# An antibody Fv against a Fic/DOC family protein

The target, a Fic/DOC family protein from Alteromonadales: MSGIENGSVMFITGLVSGVQSGGFEFTAAAQILKCLTQFEKEYLSKFNGLNSFSRDEVVSYLAESHVEFILIHPFREGNGRLSRLILDVMAVKAGYLPLDYGIWEQNRDFYFKSIQAGLGGDYQHMARLVNDVLSAKNE

The starting binder, numbered sequentially along its heavy and light chains: VH: EVQLVESGGGLVQPGGSLRLSCAASGFKIRKQPMHWVRQAPGKGLEWVAVVRPRFGYRNYADSVKGRFTISADTSKNTAYLQMNSLRAEDTAVYYCSRFSYKNNEGRWYWGQGTLVTVSS VL: DIQMTQSPSSLSASVGDRVTITCRASQDDYTILAWYQQKPGKAPKLLIYSDDTRGSGVPSRFSGSRSGTDFTLTISSLQPEDFATYYCQQFDIYTLIITFGQGTKVEIK

The predicted pose of the binder on its target:
Amino acid sequence: MSGIENGSVMFITGLVSGVQSGGFEFTAAAQILKCLTQFEKEYLSKFNGLNSFSRDEVVSYLAESHVEFILIHPFREGNGRLSRLILDVMAVKAGYLPLDYGIWEQNRDFYFKSIQAGLGGDYQHMARLVNDVLSAKNE
Amino acid sequence: EVQLVESGGGLVQPGGSLRLSCAASGFKIRKQPMHWVRQAPGKGLEWVAVVRPRFGYRNYADSVKGRFTISADTSKNTAYLQMNSLRAEDTAVYYCSRFSYKNNEGRWYWGQGTLVTVSS
Amino acid sequence: DIQMTQSPSSLSASVGDRVTITCRASQDDYTILAWYQQKPGKAPKLLIYSDDTRGSGVPSRFSGSRSGTDFTLTISSLQPEDFATYYCQQFDIYTLIITFGQGTKVEIK
């Protein structure tokens, strides 16, 4: 419990500092920070165990976390790039290569509909997109 | 078999308070955005507020900010609209509505509405 | 920040006419459109959702289309029961804000 919450504080602090250095602007500071804190609590509680997930569990975890980050939409621009950096960190922690998003960029309409499905908690469409770009596991 | 049932409307004096309920069935509201929309007599449709219970995200129309509070109780599968400092212009039928994605299409579901009358 | 402008505010047409109602938005990214029909004293009825999909039981004479920021509801052959007010709706999936057009009252000559 304690290590995960300390990691959440560090992540939020690092994210805010890095985004401000890069010239990004928040859309709504107070509520967005609360949403990001809850996002970190839900997903960082699982981060240290990602390398023991099965491929199907990793696909589901990446799909859900990606959709939920995008839906928070914390910045005026750059949310896509930042969400992909987060996704790559999680994939590598789970024992996979960083992702190649070319297929997603070629399928923008389906990507947008995958985000829409996530508003209702249906992450299966995003899971298909993740599965299409997730490498074989190293070992 | 998705249903949304509004309740709690009635007659109230200016400056008063009222709480509306939207009971949902056929789905769970934890990750669903739940909206309130109103229509004053003889007027168009006006969005009022949204809550997405996941992470506690809320947003409001400028006309009601500071006076209305939207909330959700996921254990009761019910959304609420607490309306304070009511004014005559808040008189309307209040609908709850939700967005649902199925078969590659986003769709809207609405309740039947509940009438709020703010009158001295 | 999405602004919606619906036109016309009212129109008169004869049974059998083709009727076109438009909405213009300030942007078209991250948004989903719907159209509603409302008769006096009744709740709005969903006609078109997800830009161009007809709702359950909606006659085929109703169609929706999207071209950039211009959104169109078409009634190909107006019927007496189509006398109503029509609203466009735009939904921003990130802010979760819904924006409605001002409405178009369709009257039969």

All structures and binding outcomes here are computed predictions, not assay measurements.

## The light-chain loops and their heavy-chain partners

Is light Y30F + Y94L expected to enhance or reduce affinity?

Result: Neither is expected. Light Phe30 gains packing against target Tyr111 and Phe112, while light Leu94 keeps target His73 but loses Ile70. Gains and losses may cancel, and the starting design remains the parent.

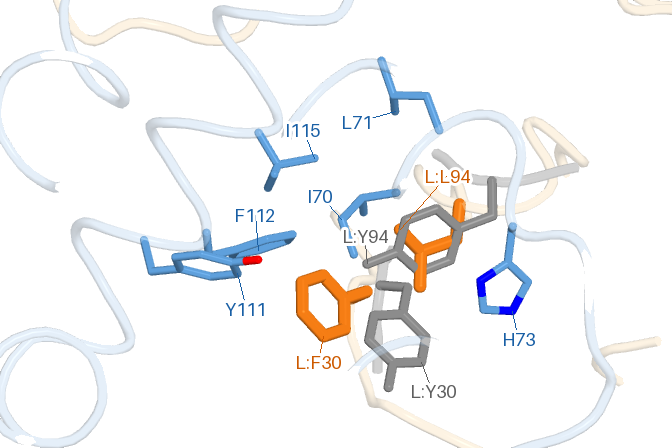
Light Y30F + Y94L near target Ile70, His73 and Phe112, with old side chains gray, new ones orange and target residues blue. These views use one predicted model apiece and draw its polar contacts as dashes; the text follows the consensus of the predictions, so the two can differ.

Is heavy R30W + light T31Y expected to increase affinity?

Result: No; a decrease is expected. Heavy Arg30 grazes target Glu42, whereas tryptophan finds no steady partner. Light position 31 only brushes target Phe112 either way. Losing a positive charge near glutamate may contribute.

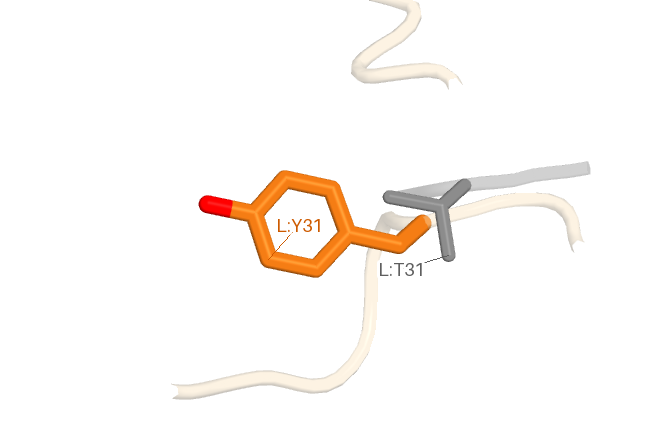
Light T31Y, with no target residue close enough to draw.

Does heavy R52H + light I93W make the modelled binder stickier?

Result: No, it is predicted to be far less sticky. In the parent, heavy Arg52 forms a salt bridge with target Glu68, and light Ile93 nestles against target Phe112, Ile115 and Leu119. The candidate cannot be placed reliably, so lost charge and excess bulk are only possible explanations.

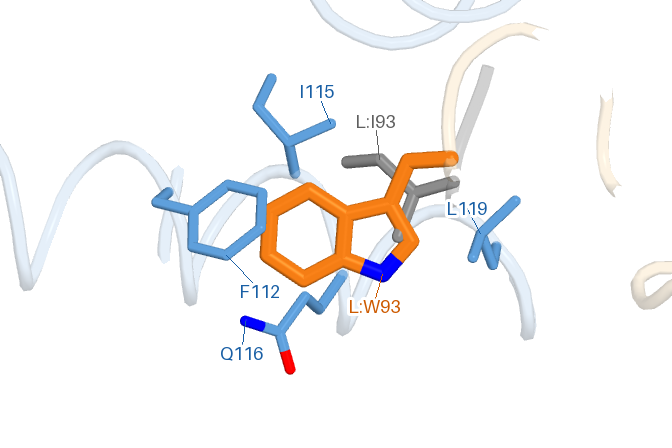
Light I93W, laid onto the parent's pose, beside target Phe112, Ile115 and Leu119.

## Around target Cys35, Gly120 and His125

Is binding predicted to be better with heavy F55H + R58Y?

Result: No, worse. Heavy His55 adds a hydrogen bond to target Glu68 but gives up phenylalanine's packing against Gln38 and Phe39. Heavy Tyr58 keeps the backbone hydrogen bond to target Gln31, while heavy Lys31 loses its contacts. Poorer hydrophobic coverage may outweigh the new bond.

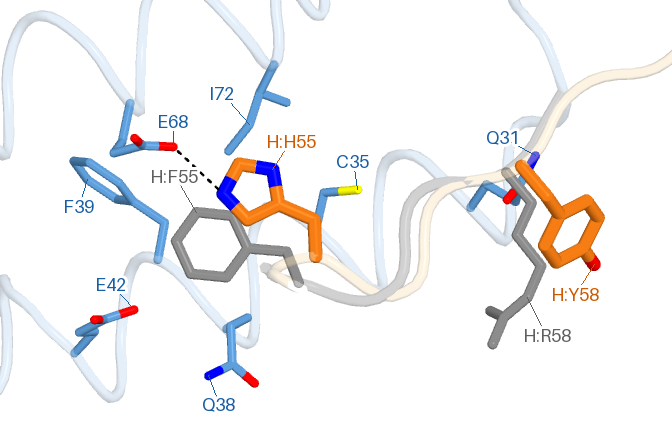
Heavy F55H + R58Y near target Gln31, Cys35, Phe39 and Glu68.

What is the expected effect of heavy N104V + light T31S on binding?

Result: Essentially none is expected. Valine drops heavy Asn104's hydrogen bonds to target Lys113 and His125, and light Ser31 loses a faint contact with target Phe112. These interactions appear dispensable in this parent.

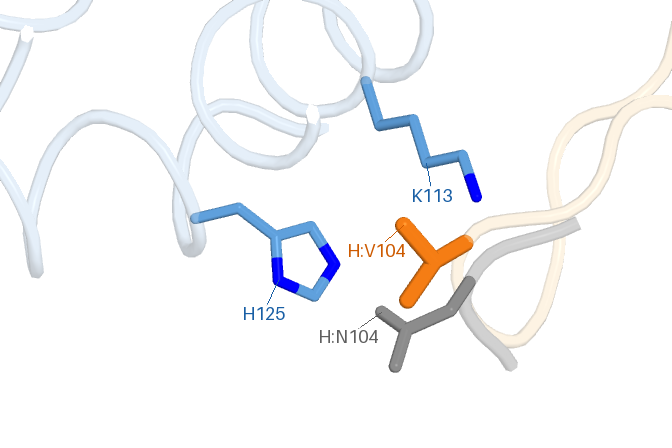
Heavy N104V beside target Lys113 and His125.

Is heavy Q32F + F55Y expected to enhance or reduce affinity?

Result: It is expected to enhance it, and this candidate becomes the parent. Heavy Phe32 trades a hydrogen bond to target Gly120's backbone for packing across Gly120 and Gly121; glycines leave room for a flat ring. Heavy Tyr55 loses target Phe39 but keeps Cys35, Gln38 and Ile72, and hydrogen-bonds to Glu68. Heavy Arg30 also gains a salt bridge to target Glu42. Either edit, or both, could be responsible.

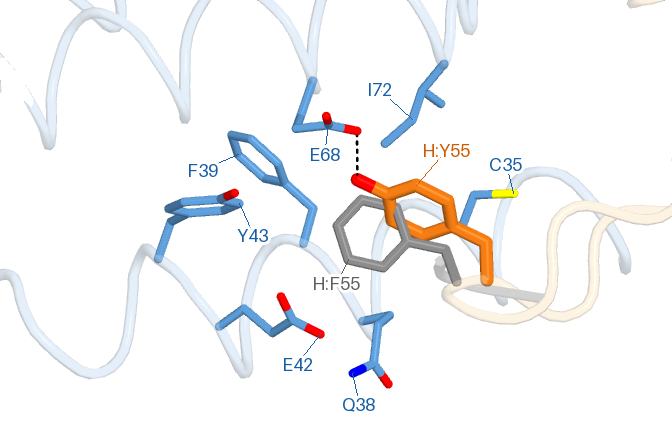
Heavy F55Y among target Cys35, Gln38, Glu68 and Ile72.

Is heavy N104T + light I32H expected to increase affinity?

Result: No; a decrease is expected. Heavy Thr104 loses the hydrogen bond to target His125, and light His32 only skims target Gln116, where isoleucine packed. The earlier valine candidate tolerates losing that bond, so the light edit may matter more, though neither is tested alone.

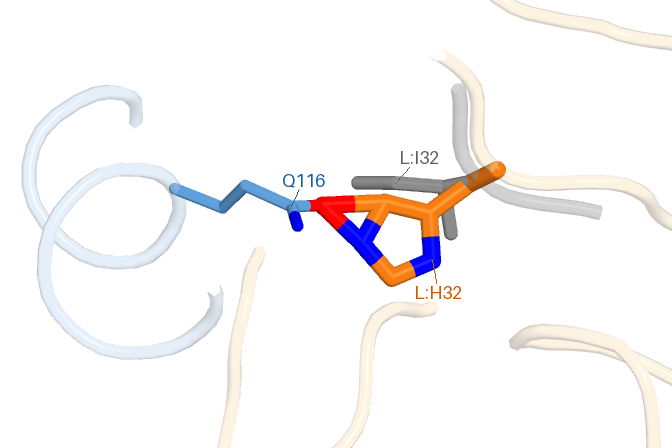
Light I32H beside target Gln116.

Is binding predicted to be better with heavy Y101F + light F91I?

Result: No, about the same. Heavy Phe101 preserves the packing against target Ala117, Gly120 and His125 and the backbone hydrogen bond to Gly120, suggesting the hydroxyl adds little. Light Ile91 loosens contact with target Leu119 at no evident cost.

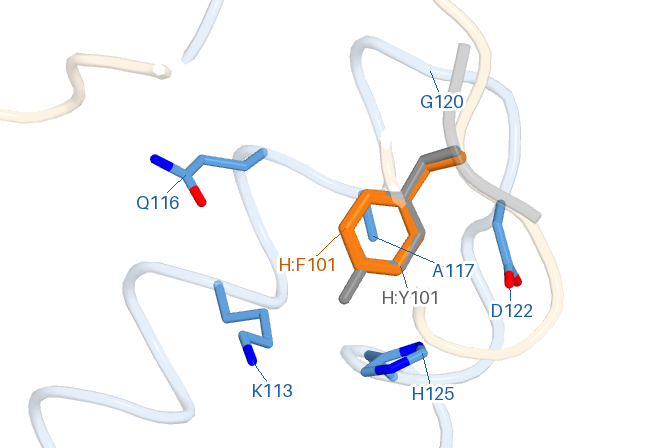
Heavy Y101F near target Ala117, Gly120 and His125.

## CDR-H2 and the acidic patch

Does heavy R54I + light Y94L make the modelled binder stickier?

Result: Yes, it is predicted to be stickier and becomes the parent. Heavy Arg54's salt bridges to target Glu42, Glu64 and Glu68 give way to isoleucine resting against Glu42. Light Leu94 keeps target Leu71 and His73 but loses Ile70. These local losses do not explain the gain. Resettling elsewhere might: heavy Tyr55 reaches target Phe39, and light Asp29 pairs with target Arg108. Arginine may also be costly to strip of water here.

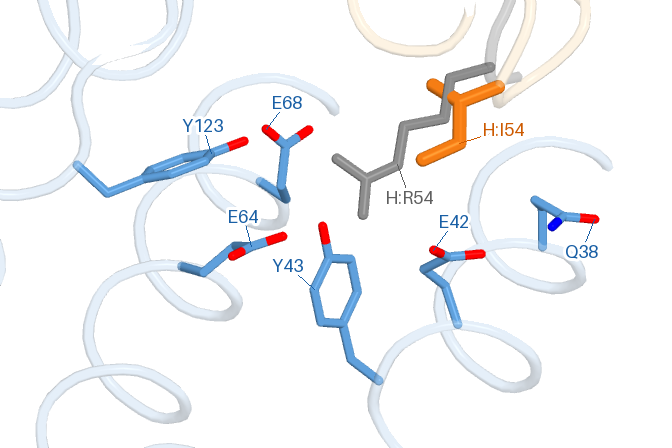
Heavy R54I near target Glu42, Glu64 and Glu68.

What is the expected effect of heavy R52I + S100T on binding?

Result: It is expected to diminish binding greatly. Heavy Ile52 meets target Leu71 but abandons arginine's salt bridge to Glu68 and contact with Leu119. Heavy position 100 hardly reaches target Gly120 either way, so the lost charge pair is the likelier cause.

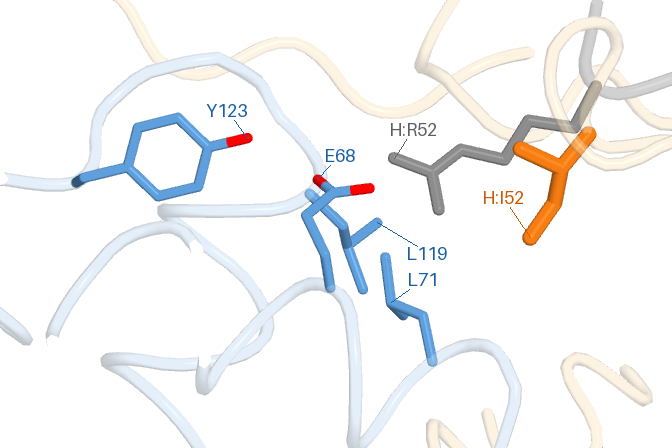
Heavy R52I near target Glu68, Leu71 and Leu119.

Is heavy Y55E + F99N expected to enhance or reduce affinity?

Result: It is expected to reduce it sharply. The edits remove heavy Tyr55's ring from target Cys35, Phe39 and Ile72, and heavy Phe99's from target Gly120. Glutamate might also repel target Glu68, but no dependable bound structure emerges to check this.

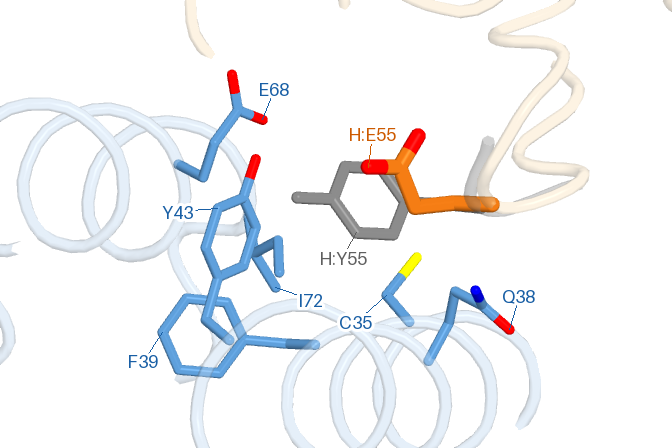
Heavy Y55E, laid onto the parent's pose, near target Cys35, Phe39 and Glu68.

## CDR-H1 and the glycine pair

Is heavy F32L + light I32F expected to increase affinity?

Result: No; little change is expected, and the parent stays. Heavy Leu32 keeps target Gly120 but loses Gly121, while light Phe32 extends from target Gln116 to Phe112 and Lys113. One change may offset the other.

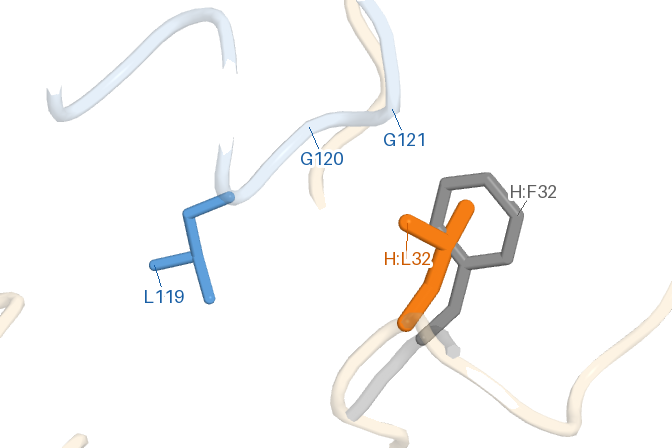
Heavy F32L beside target Leu119, Gly120 and Gly121.

Does heavy F32Y + I54Y make the modelled binder stickier?

Result: No, it is predicted to be far less sticky. Heavy Tyr32 keeps target Gly121 but leaves Gly120. Heavy Tyr54 adds hydrogen bonds to target Gln38 and Glu42, yet heavy Tyr55 loses target Phe39 and light Asp29 loses target Arg108. The extra bulk may shift the whole fit.

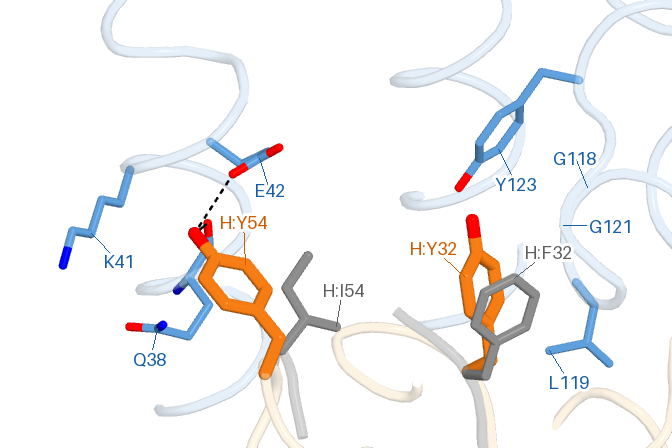
Heavy F32Y + I54Y near target Gln38, Glu42 and Gly121.

Is binding predicted to be better with heavy F32L + F99T?

Result: No, much worse. Heavy Leu32 again keeps only target Gly120, while heavy Thr99 loses phenylalanine's hold on that glycine. Heavy Tyr101 and Asn104 also lose contacts with target His125. Heavy Phe99 may support its loop, although leucine's earlier tolerance could depend on light I32F.

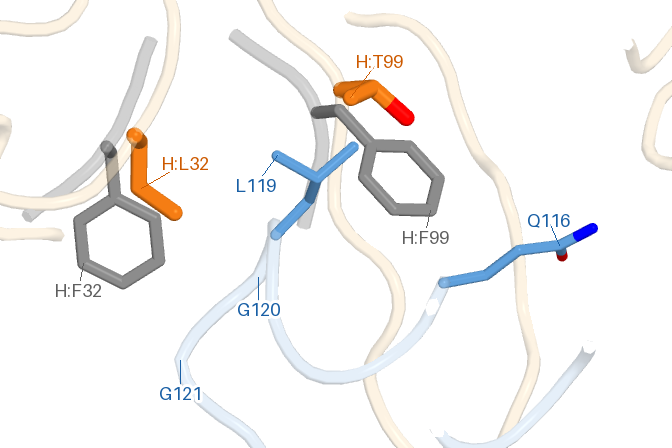
Heavy F32L + F99T near target Gln116, Gly120 and Gly121.

What is the expected effect of heavy F32S + I54Y on binding?

Result: It is expected to diminish binding. Heavy Ser32 leaves the glycine pair, and heavy Phe99 and Tyr101 lose target Gly120. Heavy Tyr54 again hydrogen-bonds to target Gln38 and Glu42, apparently without making up for the lost packing.

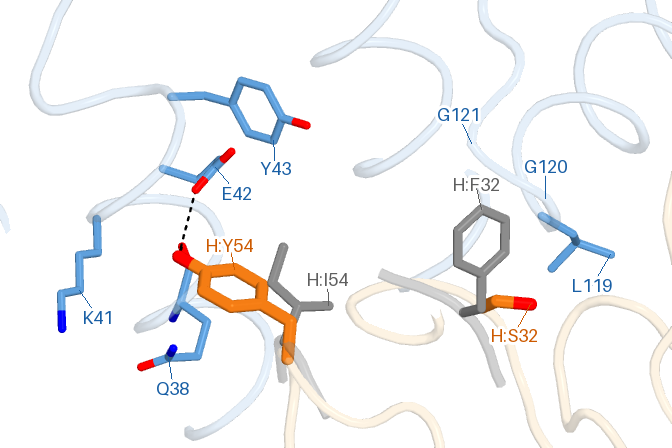
Heavy F32S + I54Y near target Gln38, Glu42 and Gly120.

## The whole interface

The best predicted binder carries heavy Q32F + R54I + F55Y and light Y94L, and its interface is modelled with confidence.

Its sequence: VH: EVQLVESGGGLVQPGGSLRLSCAASGFKIRKFPMHWVRQAPGKGLEWVAVVRPIYGYRNYADSVKGRFTISADTSKNTAYLQMNSLRAEDTAVYYCSRFSYKNNEGRWYWGQGTLVTVSS VL: DIQMTQSPSSLSASVGDRVTITCRASQDDYTILAWYQQKPGKAPKLLIYSDDTRGSGVPSRFSGSRSGTDFTLTISSLQPEDFATYYCQQFDILTLIITFGQGTKVEIK

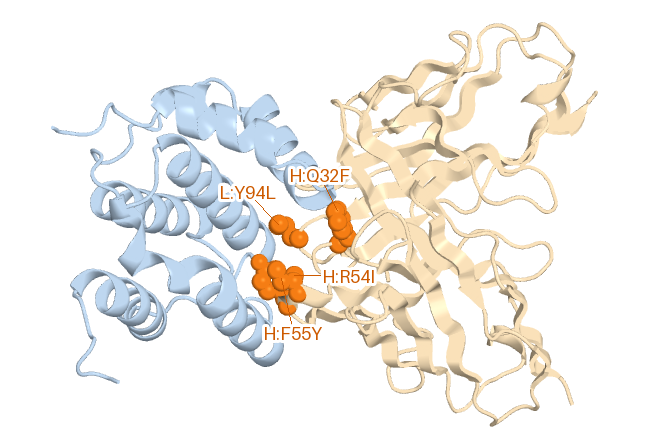
The final complex, with the target pale blue, the binder pale orange and the changed side chains as orange spheres.

Because the edits come in pairs, each position's preference is an inference. Around target Glu68, the predictions favor arginine at heavy 52 for its salt bridge, and tyrosine at heavy 55 for both packing and hydrogen bonding. At heavy 54 they favor compact isoleucine over arginine or tyrosine, despite the acidic surroundings.

Over target Gly120 and its neighbors, they favor aromatic rings at heavy 32, 99 and 101, with leucine tolerated at heavy 32 in one pairing. Hydrophobic side chains suit light 32 and 93, near target Gln116, and light 94, near target Leu71 and His73.

The predictions argue against removing heavy Arg52, putting an acid at heavy 55, or placing small polar residues at heavy 32 or 99. They also caution against gaining a hydrogen bond at the cost of broad packing.